The target is a helix-turn-helix protein.

Target sequence: MPDVNLPAYPLLEQILKLKGFSLQPMYSNREVAEIFGVSIRAIQDRIKRGGLTPRNLPGRARFLPLDLEQFLANSLKTIR

Starting antibody Fv, numbered sequentially along each chain: VH: EVQLVQSGAEVKKPGASVKVSCKASGYTFTYDDMHWVRQAPGQGLEWMGRIDANSGTTNYAQKFQGRVTMTRDTSISTAYMELSRLRSDDTAVYYCARGWTLYWGQGTLVTVSS VL: QSVLTQPPSVSEAPRQRVTISCSGSSSSSLINYIHWYQQLPGKAPKLLIYYAILRAAGVSDRFSGSKSGTSASLAISGLQSEDEADYYCAAIDFNRLRVVFGGGTKLTVL

Predicted starting complex, target first:
Amino acid sequence: MPDVNLPAYPLLEQILKLKGFSLQPMYSNREVAEIFGVSIRAIQDRIKRGGLTPRNLPGRARFLPLDLEQFLANSLKTIR
Amino acid sequence: EVQLVQSGAEVKKPGASVKVSCKASGYTFTYDDMHWVRQAPGQGLEWMGRIDANSGTTNYAQKFQGRVTMTRDTSISTAYMELSRLRSDDTAVYYCARGWTLYWGQGTLVTVSS
Amino acid sequence: QSVLTQPPSVSEAPRQRVTISCSGSSSSSLINYIHWYQQLPGKAPKLLIYYAILRAAGVSDRFSGSKSGTSASLAISGLQSEDEADYYCAAIDFNRLRVVFGGGTKLTVL
Repeated sequence: MPDVNLPAYPLLEQILKLKGFSLQPMYSNREVAEIFGVSIRAIQDRIKRGGLTPRNLPGRARFLPLDLEQFLANSLKTIR
Repeated sequence: EVQLVQSGAEVKKPGASVKVSCKASGYTFTYDDMHWVRQAPGQGLEWMGRIDANSGTTNYAQKFQGRVTMTRDTSISTAYMELSRLRSDDTAVYYCARGWTLYWGQGTLVTVSS
Repeated sequence: QSVLTQPPSVSEAPRQRVTISCSGSSSSSLINYIHWYQQLPGKAPKLLIYYAILRAAGVSDRFSGSKSGTSASLAISGLQSEDEADYYCAAIDFNRLRVVFGGGTKLTVL
């Protein structure tokens, strides 16, 4: 069985690749909205509901890649 | 492809320190955490801690707090784990592992014997 | 620290199916972040299943993961002699930035 190099953020990096974005060290609310293809208001709603937890980061950055990956992993449905 | 190449096996006496290196290639080193995990002969996997390769921030398992130091050198894409005040039950294979899905290096045997 | 419990050993005949469970005292909050690893004798662990249910690329579809409540399971169908290995679950605690390993399960193919 061949060894497979899974990227560090497999769910996030799949989306980034499909949209032609590169991985960044930090993300703003607007950048997250663009990556997920949703409105900034939808991101703000996720923050209010506790699905995304913003960090105190420089400038407009609010999320690390691991925060986005955690959110995506938590959104997976059980397959039967 | 991603590679993690660890330093060679070491034999140490009780009371000494060991520093294991892990050179990474095939990805942007500063974008991922590096984990260190050990496995004593015949035993299970034991998480020791991690370092954020970008910031240098560390989190250690309580068992190793005070004895372990994890560092990195971003200019050569290399992570380090140093364990001090070695004792015989520190004999184990020490692995580095990239990211939170854990891509593993080949392991480094550290033998502590008098 | 959280503890993940696995059976110490499981065994089954060739071509049959086996399951390995992984459960813990705080696993409900971490159930979506369970990974499964295969460790062949003398080798480093290798990822099989991530986020409880996703198969890593290149891993045979004889391996599958599932979750229910506070427990995750690895299933291996069509058992082959080369499946003899130790199997570990790990939970990723993104909030505390820690990894918790299960105790491991030795699989014997009879």

Nothing here was tested at the bench: all structures and effects on binding are model predictions.

## Design 1: heavy R98L

Heavy R98L, in CDR-H3, likely makes the antibody a looser binder than the parent sequence. The arginine donates a hydrogen bond to the backbone of target L6 and rests against target P7. Leucine is shorter and has no side-chain donor, so it probably cannot hold this loop, though the variant's placement is too uncertain to read contacts from.

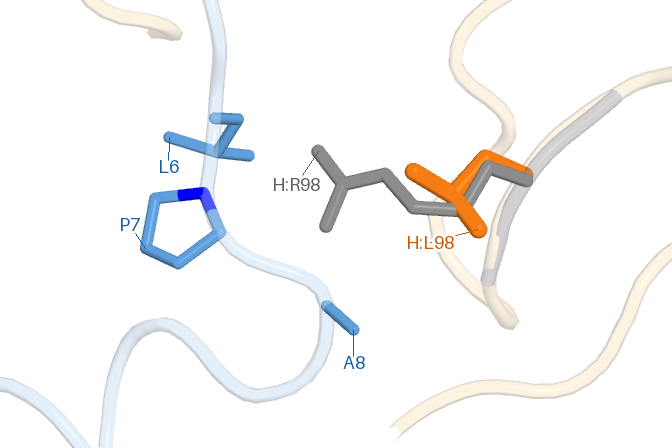
Heavy R98L overlaid on the parent's pose, with the old side chain gray, the new one orange and target L6, P7 and A8 blue. Here and below, any dashes link polar atoms that lie close in one sampled model; the discussion ignores those that don't recur across predictions.

## Design 2: heavy D33E

With heavy D33E in CDR-H1, the antibody is expected to track the parent sequence closely. Neither acid makes a steady contact with the target. The swap keeps the charge and adds a methylene, which this parent apparently has room for. The aspartate stays.

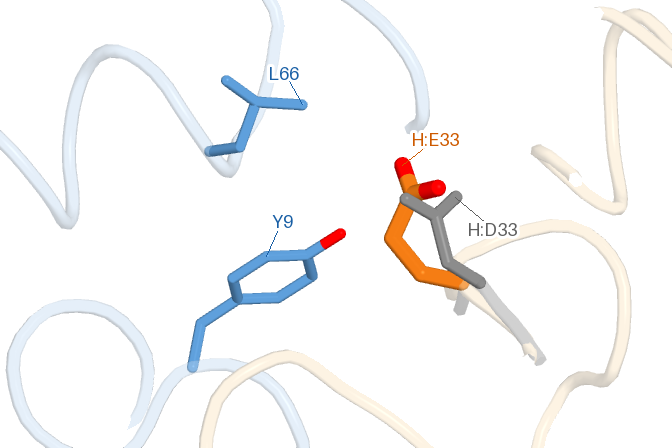
Heavy D33E with target Y9 and L66.

## Design 3: heavy R98S

The swap is heavy R98S, and what follows is a predicted impairment of binding. The model cannot place this variant reliably. Serine can donate a hydrogen bond, but is probably too short to replace arginine at the target L6 backbone or against P7. With leucine also losing, the position seems to need both reach and a donor.

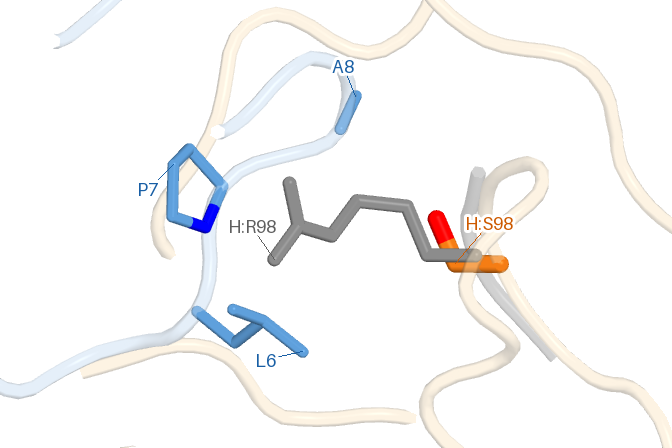
Heavy R98S with target L6, P7 and A8.

## Design 4: light N95Y

Light N95Y, in CDR-L3, likely loosens binding relative to the parent sequence. The asparagine only grazes target Q70, so there is little direct contact to lose. A large ring might crowd the interface or reshape the loop, but with no dependable binding mode for the variant, the cause stays open.

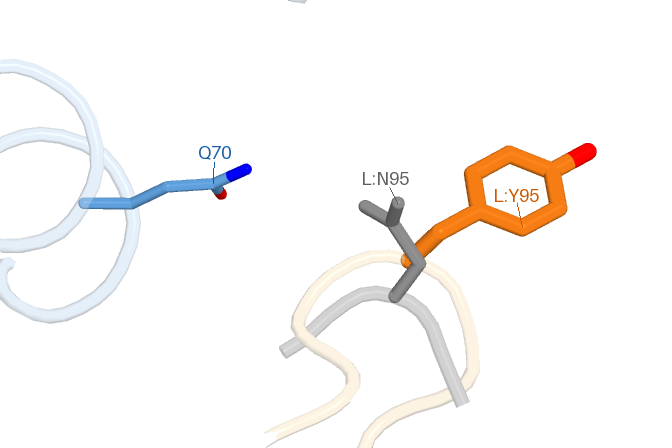
Light N95Y with target Q70.

## Design 5: heavy D32S

With heavy D32S in CDR-H1, the antibody is predicted to outbind the parent sequence. The aspartate packs against target A8, whereas serine just brushes A8 and Y9. Heavy Y103 also stops packing on target N5, so extra contact does not explain the gain. More plausibly, a carboxylate is costly to bury beside a nonpolar alanine, and a small neutral residue removes that cost. S32 joins the parent sequence.

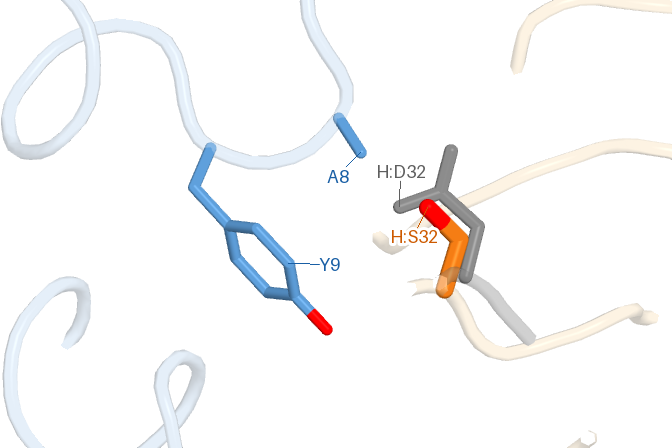
Heavy D32S with target A8 and Y9.

## Design 6: heavy S32R

Here the swap is heavy S32R, and the computed result is a large impairment. Serine sits lightly against target A8 and Y9, while the arginine variant finds no convincing placement. Reversing the original charge does not help: the spot probably has little room for a long side chain, or suits neither charge.

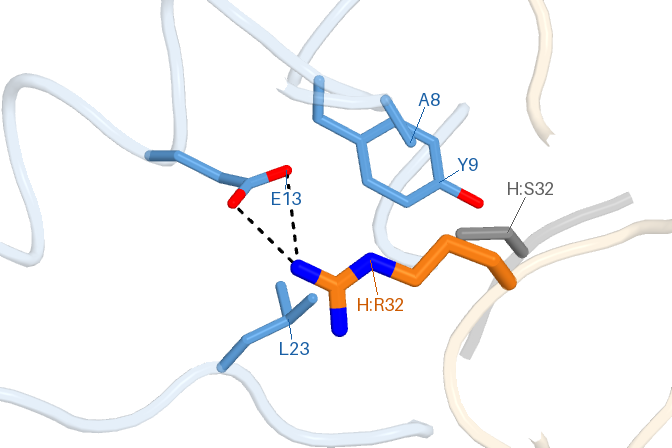
Heavy S32R with target A8, Y9, E13 and L23.

## Design 7: heavy S32P

Heavy S32P likely leaves binding neither tighter nor looser than in the parent sequence. Proline packs on target A8, where serine has only a glancing contact. Nearby, heavy Y103 gains packing and a hydrogen bond with target N5, while heavy V2 loses its backbone hydrogen bond to that residue. The tie suggests that being compact and uncharged matters more here than having a hydroxyl. Serine stays.

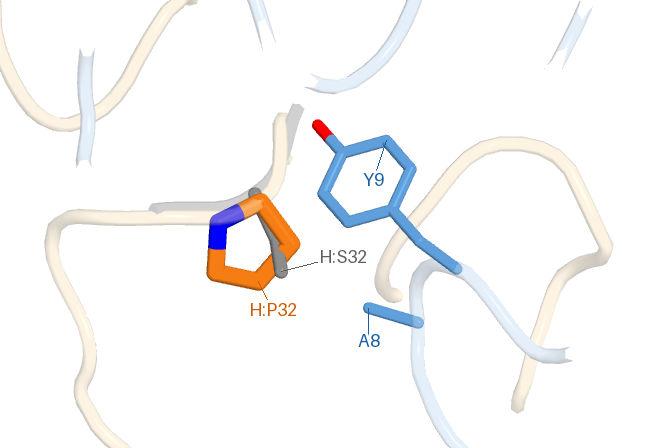
Heavy S32P with target A8 and Y9.

## Design 8: heavy N54T

Carrying heavy N54T in CDR-H2, the antibody is predicted to keep pace with the parent sequence. Asparagine just reaches target P25, and threonine makes no lasting contact. Heavy Y103 again picks up packing and a hydrogen bond with target N5, without net benefit. Neither small polar residue seems to contribute much at 54, and the swap is dropped.

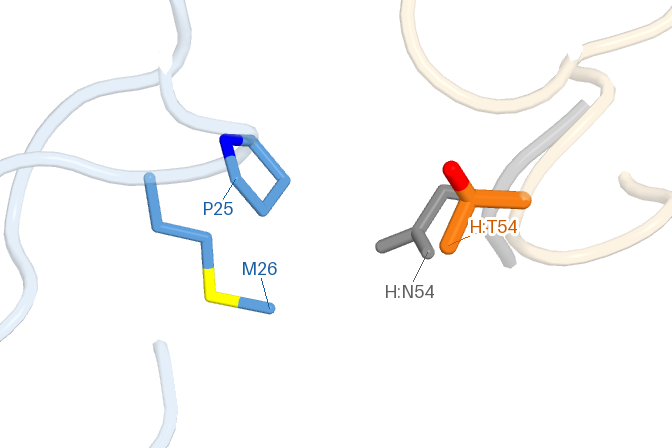
Heavy N54T with target P25 and M26.

## Design 9: light Y33T

CDR-L1 is changed by light Y33T, with no net effect on predicted binding. The tyrosine lies against Q70 and A73 on a target helix, and threonine gives up both contacts. Those contacts apparently add little in this parent, so a ring at the interface is not automatically an anchor. The parent sequence keeps Y33.

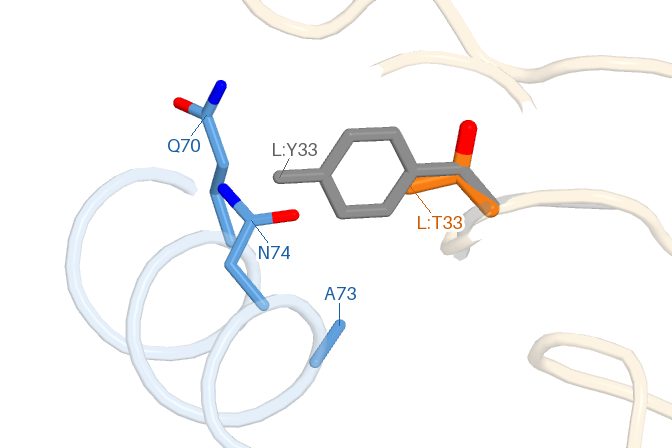
Light Y33T with target Q70, A73 and N74.

## Design 10: light Y51K

Light Y51K, in CDR-L2, likely makes a far looser binder than the parent sequence. This tyrosine packs against target L11, E69, A73 and L76 and hydrogen-bonds to E69. Lysine could in principle pair with the glutamate, but the variant has no trustworthy pose. The patch is largely hydrophobic, and a flexible charged chain probably cannot replace a broad ring that also offers a hydroxyl.

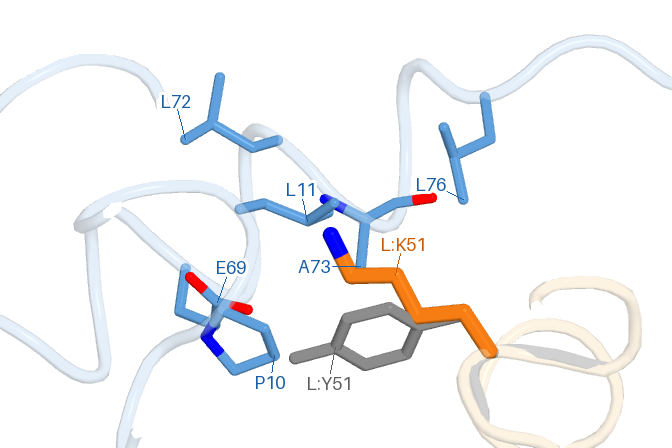
Light Y51K overlaid on the parent's pose, with target P10, L11, E69, L72, A73 and L76.

## Design 11: heavy S32D and D52A

With heavy S32D in CDR-H1 and heavy D52A in CDR-H2, the antibody is expected to underperform the parent sequence. The restored aspartate packs on target A8, and position 52 has no steady target contact before or after. Heavy W100 gains packing on target L66 and light Y33 on target N74, while heavy V2 loses its backbone hydrogen bond to target N5. Design 5 already favors serine over aspartate at 32, so the reversion could account for the loss, but the effect of D52A alone is unknown.

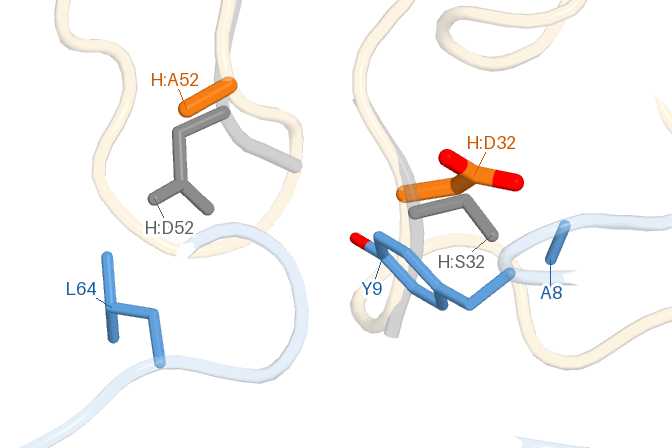
Heavy S32D and D52A with target A8, Y9 and L64.

## Design 12: heavy Y103D

The swap is heavy Y103D, at the end of CDR-H3, and a severe impairment of binding is predicted. The tyrosine only skims target D3, V4 and N5, which hardly explains so large a drop, and the variant cannot be placed with confidence. Aspartate may repel target D3, or losing the ring may unsettle the base of the antibody loop.

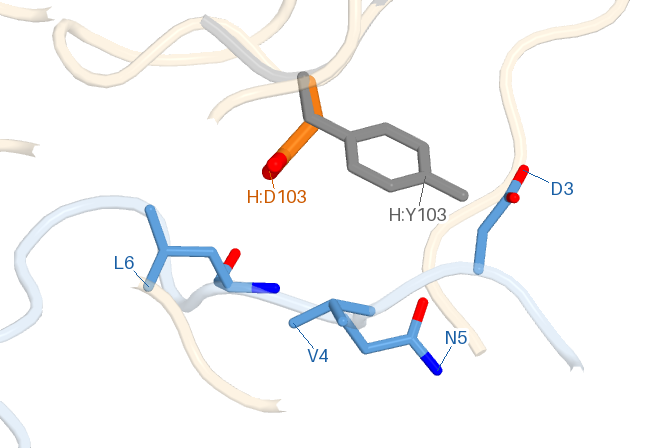
Heavy Y103D overlaid on the parent's pose, with target D3, V4, N5 and L6.

## Design 13: light F94G

Light F94G, in CDR-L3, likely makes a much tighter binder than the parent sequence. Phenylalanine packs on target Q70, whereas glycine hydrogen-bonds to target R55 through its backbone. Heavy W100 now packs on target Y9 and L66, and heavy Y103 hydrogen-bonds to target N5, although heavy Y31 loses a backbone hydrogen bond to target Y9.

My reading is that removing the ring, perhaps helped by glycine's flexibility, lets the loop approach R55 and the whole antibody seat better. G94 is carried forward.

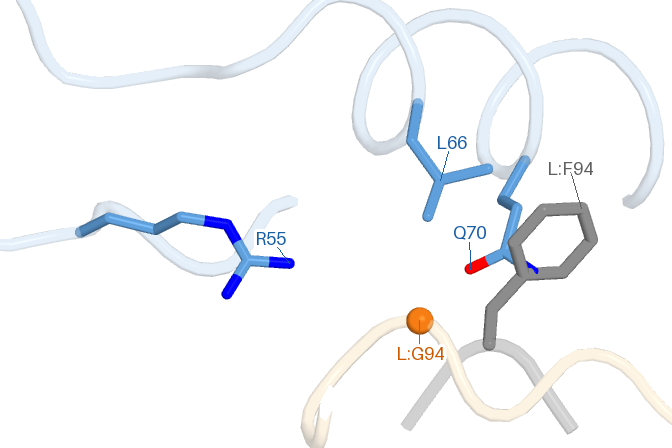
Light F94G with target R55, L66 and Q70.

## Design 14: heavy N54Y

With heavy N54Y, the antibody is predicted to bind more strongly than the parent sequence. Tyrosine turns asparagine's faint contact with target P25 into real packing. Aromatic rings pair well with proline, and this one presumably supplies the reach and surface that threonine lacks in design 8. The gain comes even though heavy Y103 loses its hydrogen bond to target N5 and light L47 its packing on target L6. Y54 enters the parent sequence.

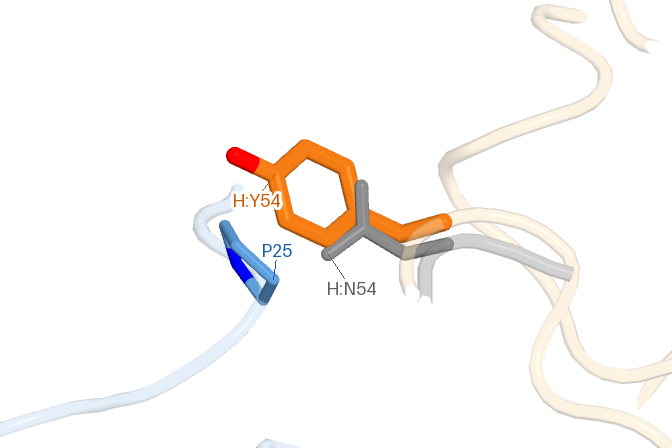
Heavy N54Y with target P25.

## Design 15: heavy D33E

Heavy D33E is tried on the current parent sequence, and what follows is a steep fall in predicted binding. Both acids just graze target Y9, and the only contact lost is light A57 against target V4, so the contacts do not explain the size of the effect. The same swap is neutral in design 2, before heavy S32, heavy Y54 and light G94 arrive. Perhaps the adjusted interface has less room for a longer acid. Either way, tolerance in one background need not transfer to another.

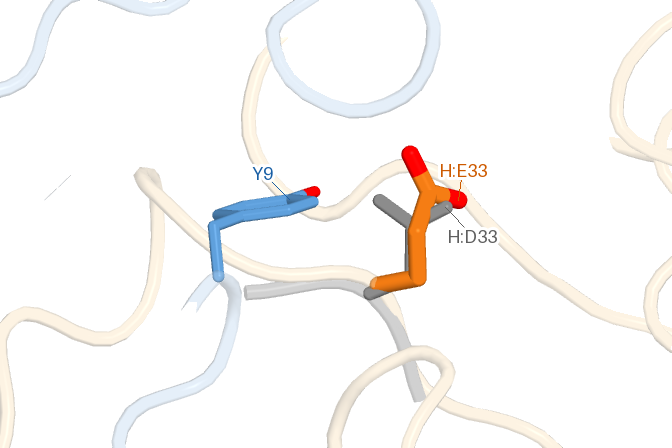
Heavy D33E with target Y9.

## Design 16: light Y50F and L54E

Light Y50F, in the framework, and light L54E, in CDR-L2, together likely make a far weaker binder than the parent sequence. Y50 packs on target L6 and P10, and L54 on target L76, while the variant yields no reliable pose. Putting a charge against a leucine looks harsher than removing a hydroxyl, but neither swap is tested alone, so the blame cannot be assigned.

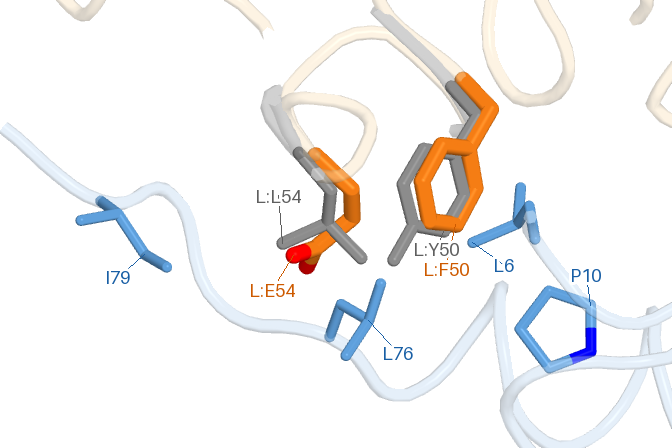
Light Y50F and L54E overlaid on the parent's pose, with target L6, P10, L76 and I79.

## Design 17: heavy Y31L and light A56P

With heavy Y31L in CDR-H1 and light A56P in CDR-L2, the antibody is expected to outbind the parent sequence. Heavy Y31 packs only on target L23, while leucine spreads over L23, Q24 and P25. Light A56 has no steady contact, while proline packs on target V4. Heavy Y103 also gains packing on V4 as light A57 loses it, and heavy T101 lets go of target L6. Both swaps plausibly improve the nonpolar fit to target loops, but their shares cannot be separated. Both are kept.

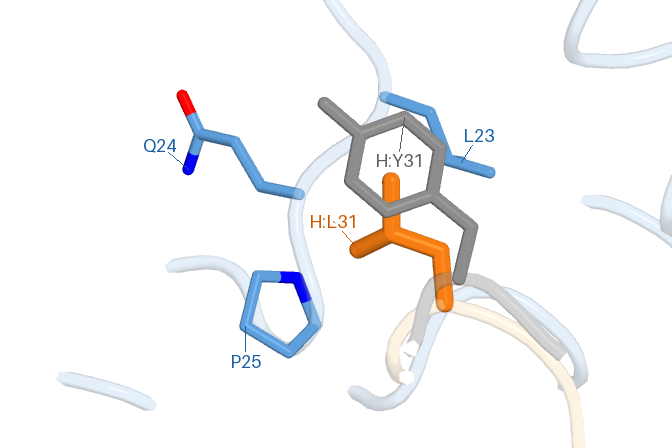
Heavy Y31L with target L23, Q24 and P25.

## What the predictions favor

The best sequence overall is design 17: VH: EVQLVQSGAEVKKPGASVKVSCKASGYTFTLSDMHWVRQAPGQGLEWMGRIDAYSGTTNYAQKFQGRVTMTRDTSISTAYMELSRLRSDDTAVYYCARGWTLYWGQGTLVTVSS VL: QSVLTQPPSVSEAPRQRVTISCSGSSSSSLINYIHWYQQLPGKAPKLLIYYAILRPAGVSDRFSGSKSGTSASLAISGLQSEDEADYYCAAIDGNRLRVVFGGGTKLTVL

It carries heavy Y31L, D32S and N54Y and light A56P and F94G. Its modelled interface is confident, and it is predicted to bind far better than the starting antibody.

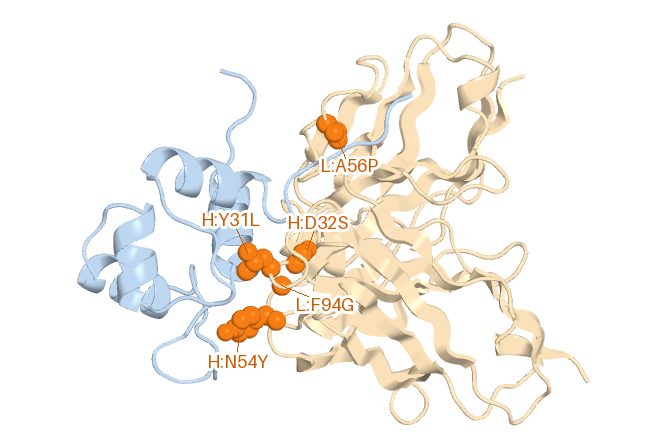
The final complex, with the target pale blue, the antibody pale orange and the side chains that differ from the start as orange spheres.

Along the target's N-terminal stretch, the predictions favor a long donor at heavy 98 for the L6 backbone, a tyrosine at heavy 103 beside D3 and V4, and a compact, uncharged residue at heavy 32 beside A8. Across target L11, E69, A73 and L76, they favor light Y51, with its ring and hydroxyl. Light Y50 and L54 extend that packing and are best kept as a pair, whereas light Y33 appears replaceable in the parent tested.

At target P25 they favor an aromatic side chain at heavy 54. Heavy L31 nearby and light P56 on target V4 are supported only in combination. Near target R55 and Q70, they favor glycine at light 94 and asparagine at 95, with the loop backbone making the hydrogen bonds.

The things to avoid are bulky rings at light 94 and 95, charged side chains at heavy 32, heavy 103 and light 51, shorter replacements for heavy R98, and a longer acid at heavy 33 once the other favorable swaps are in place.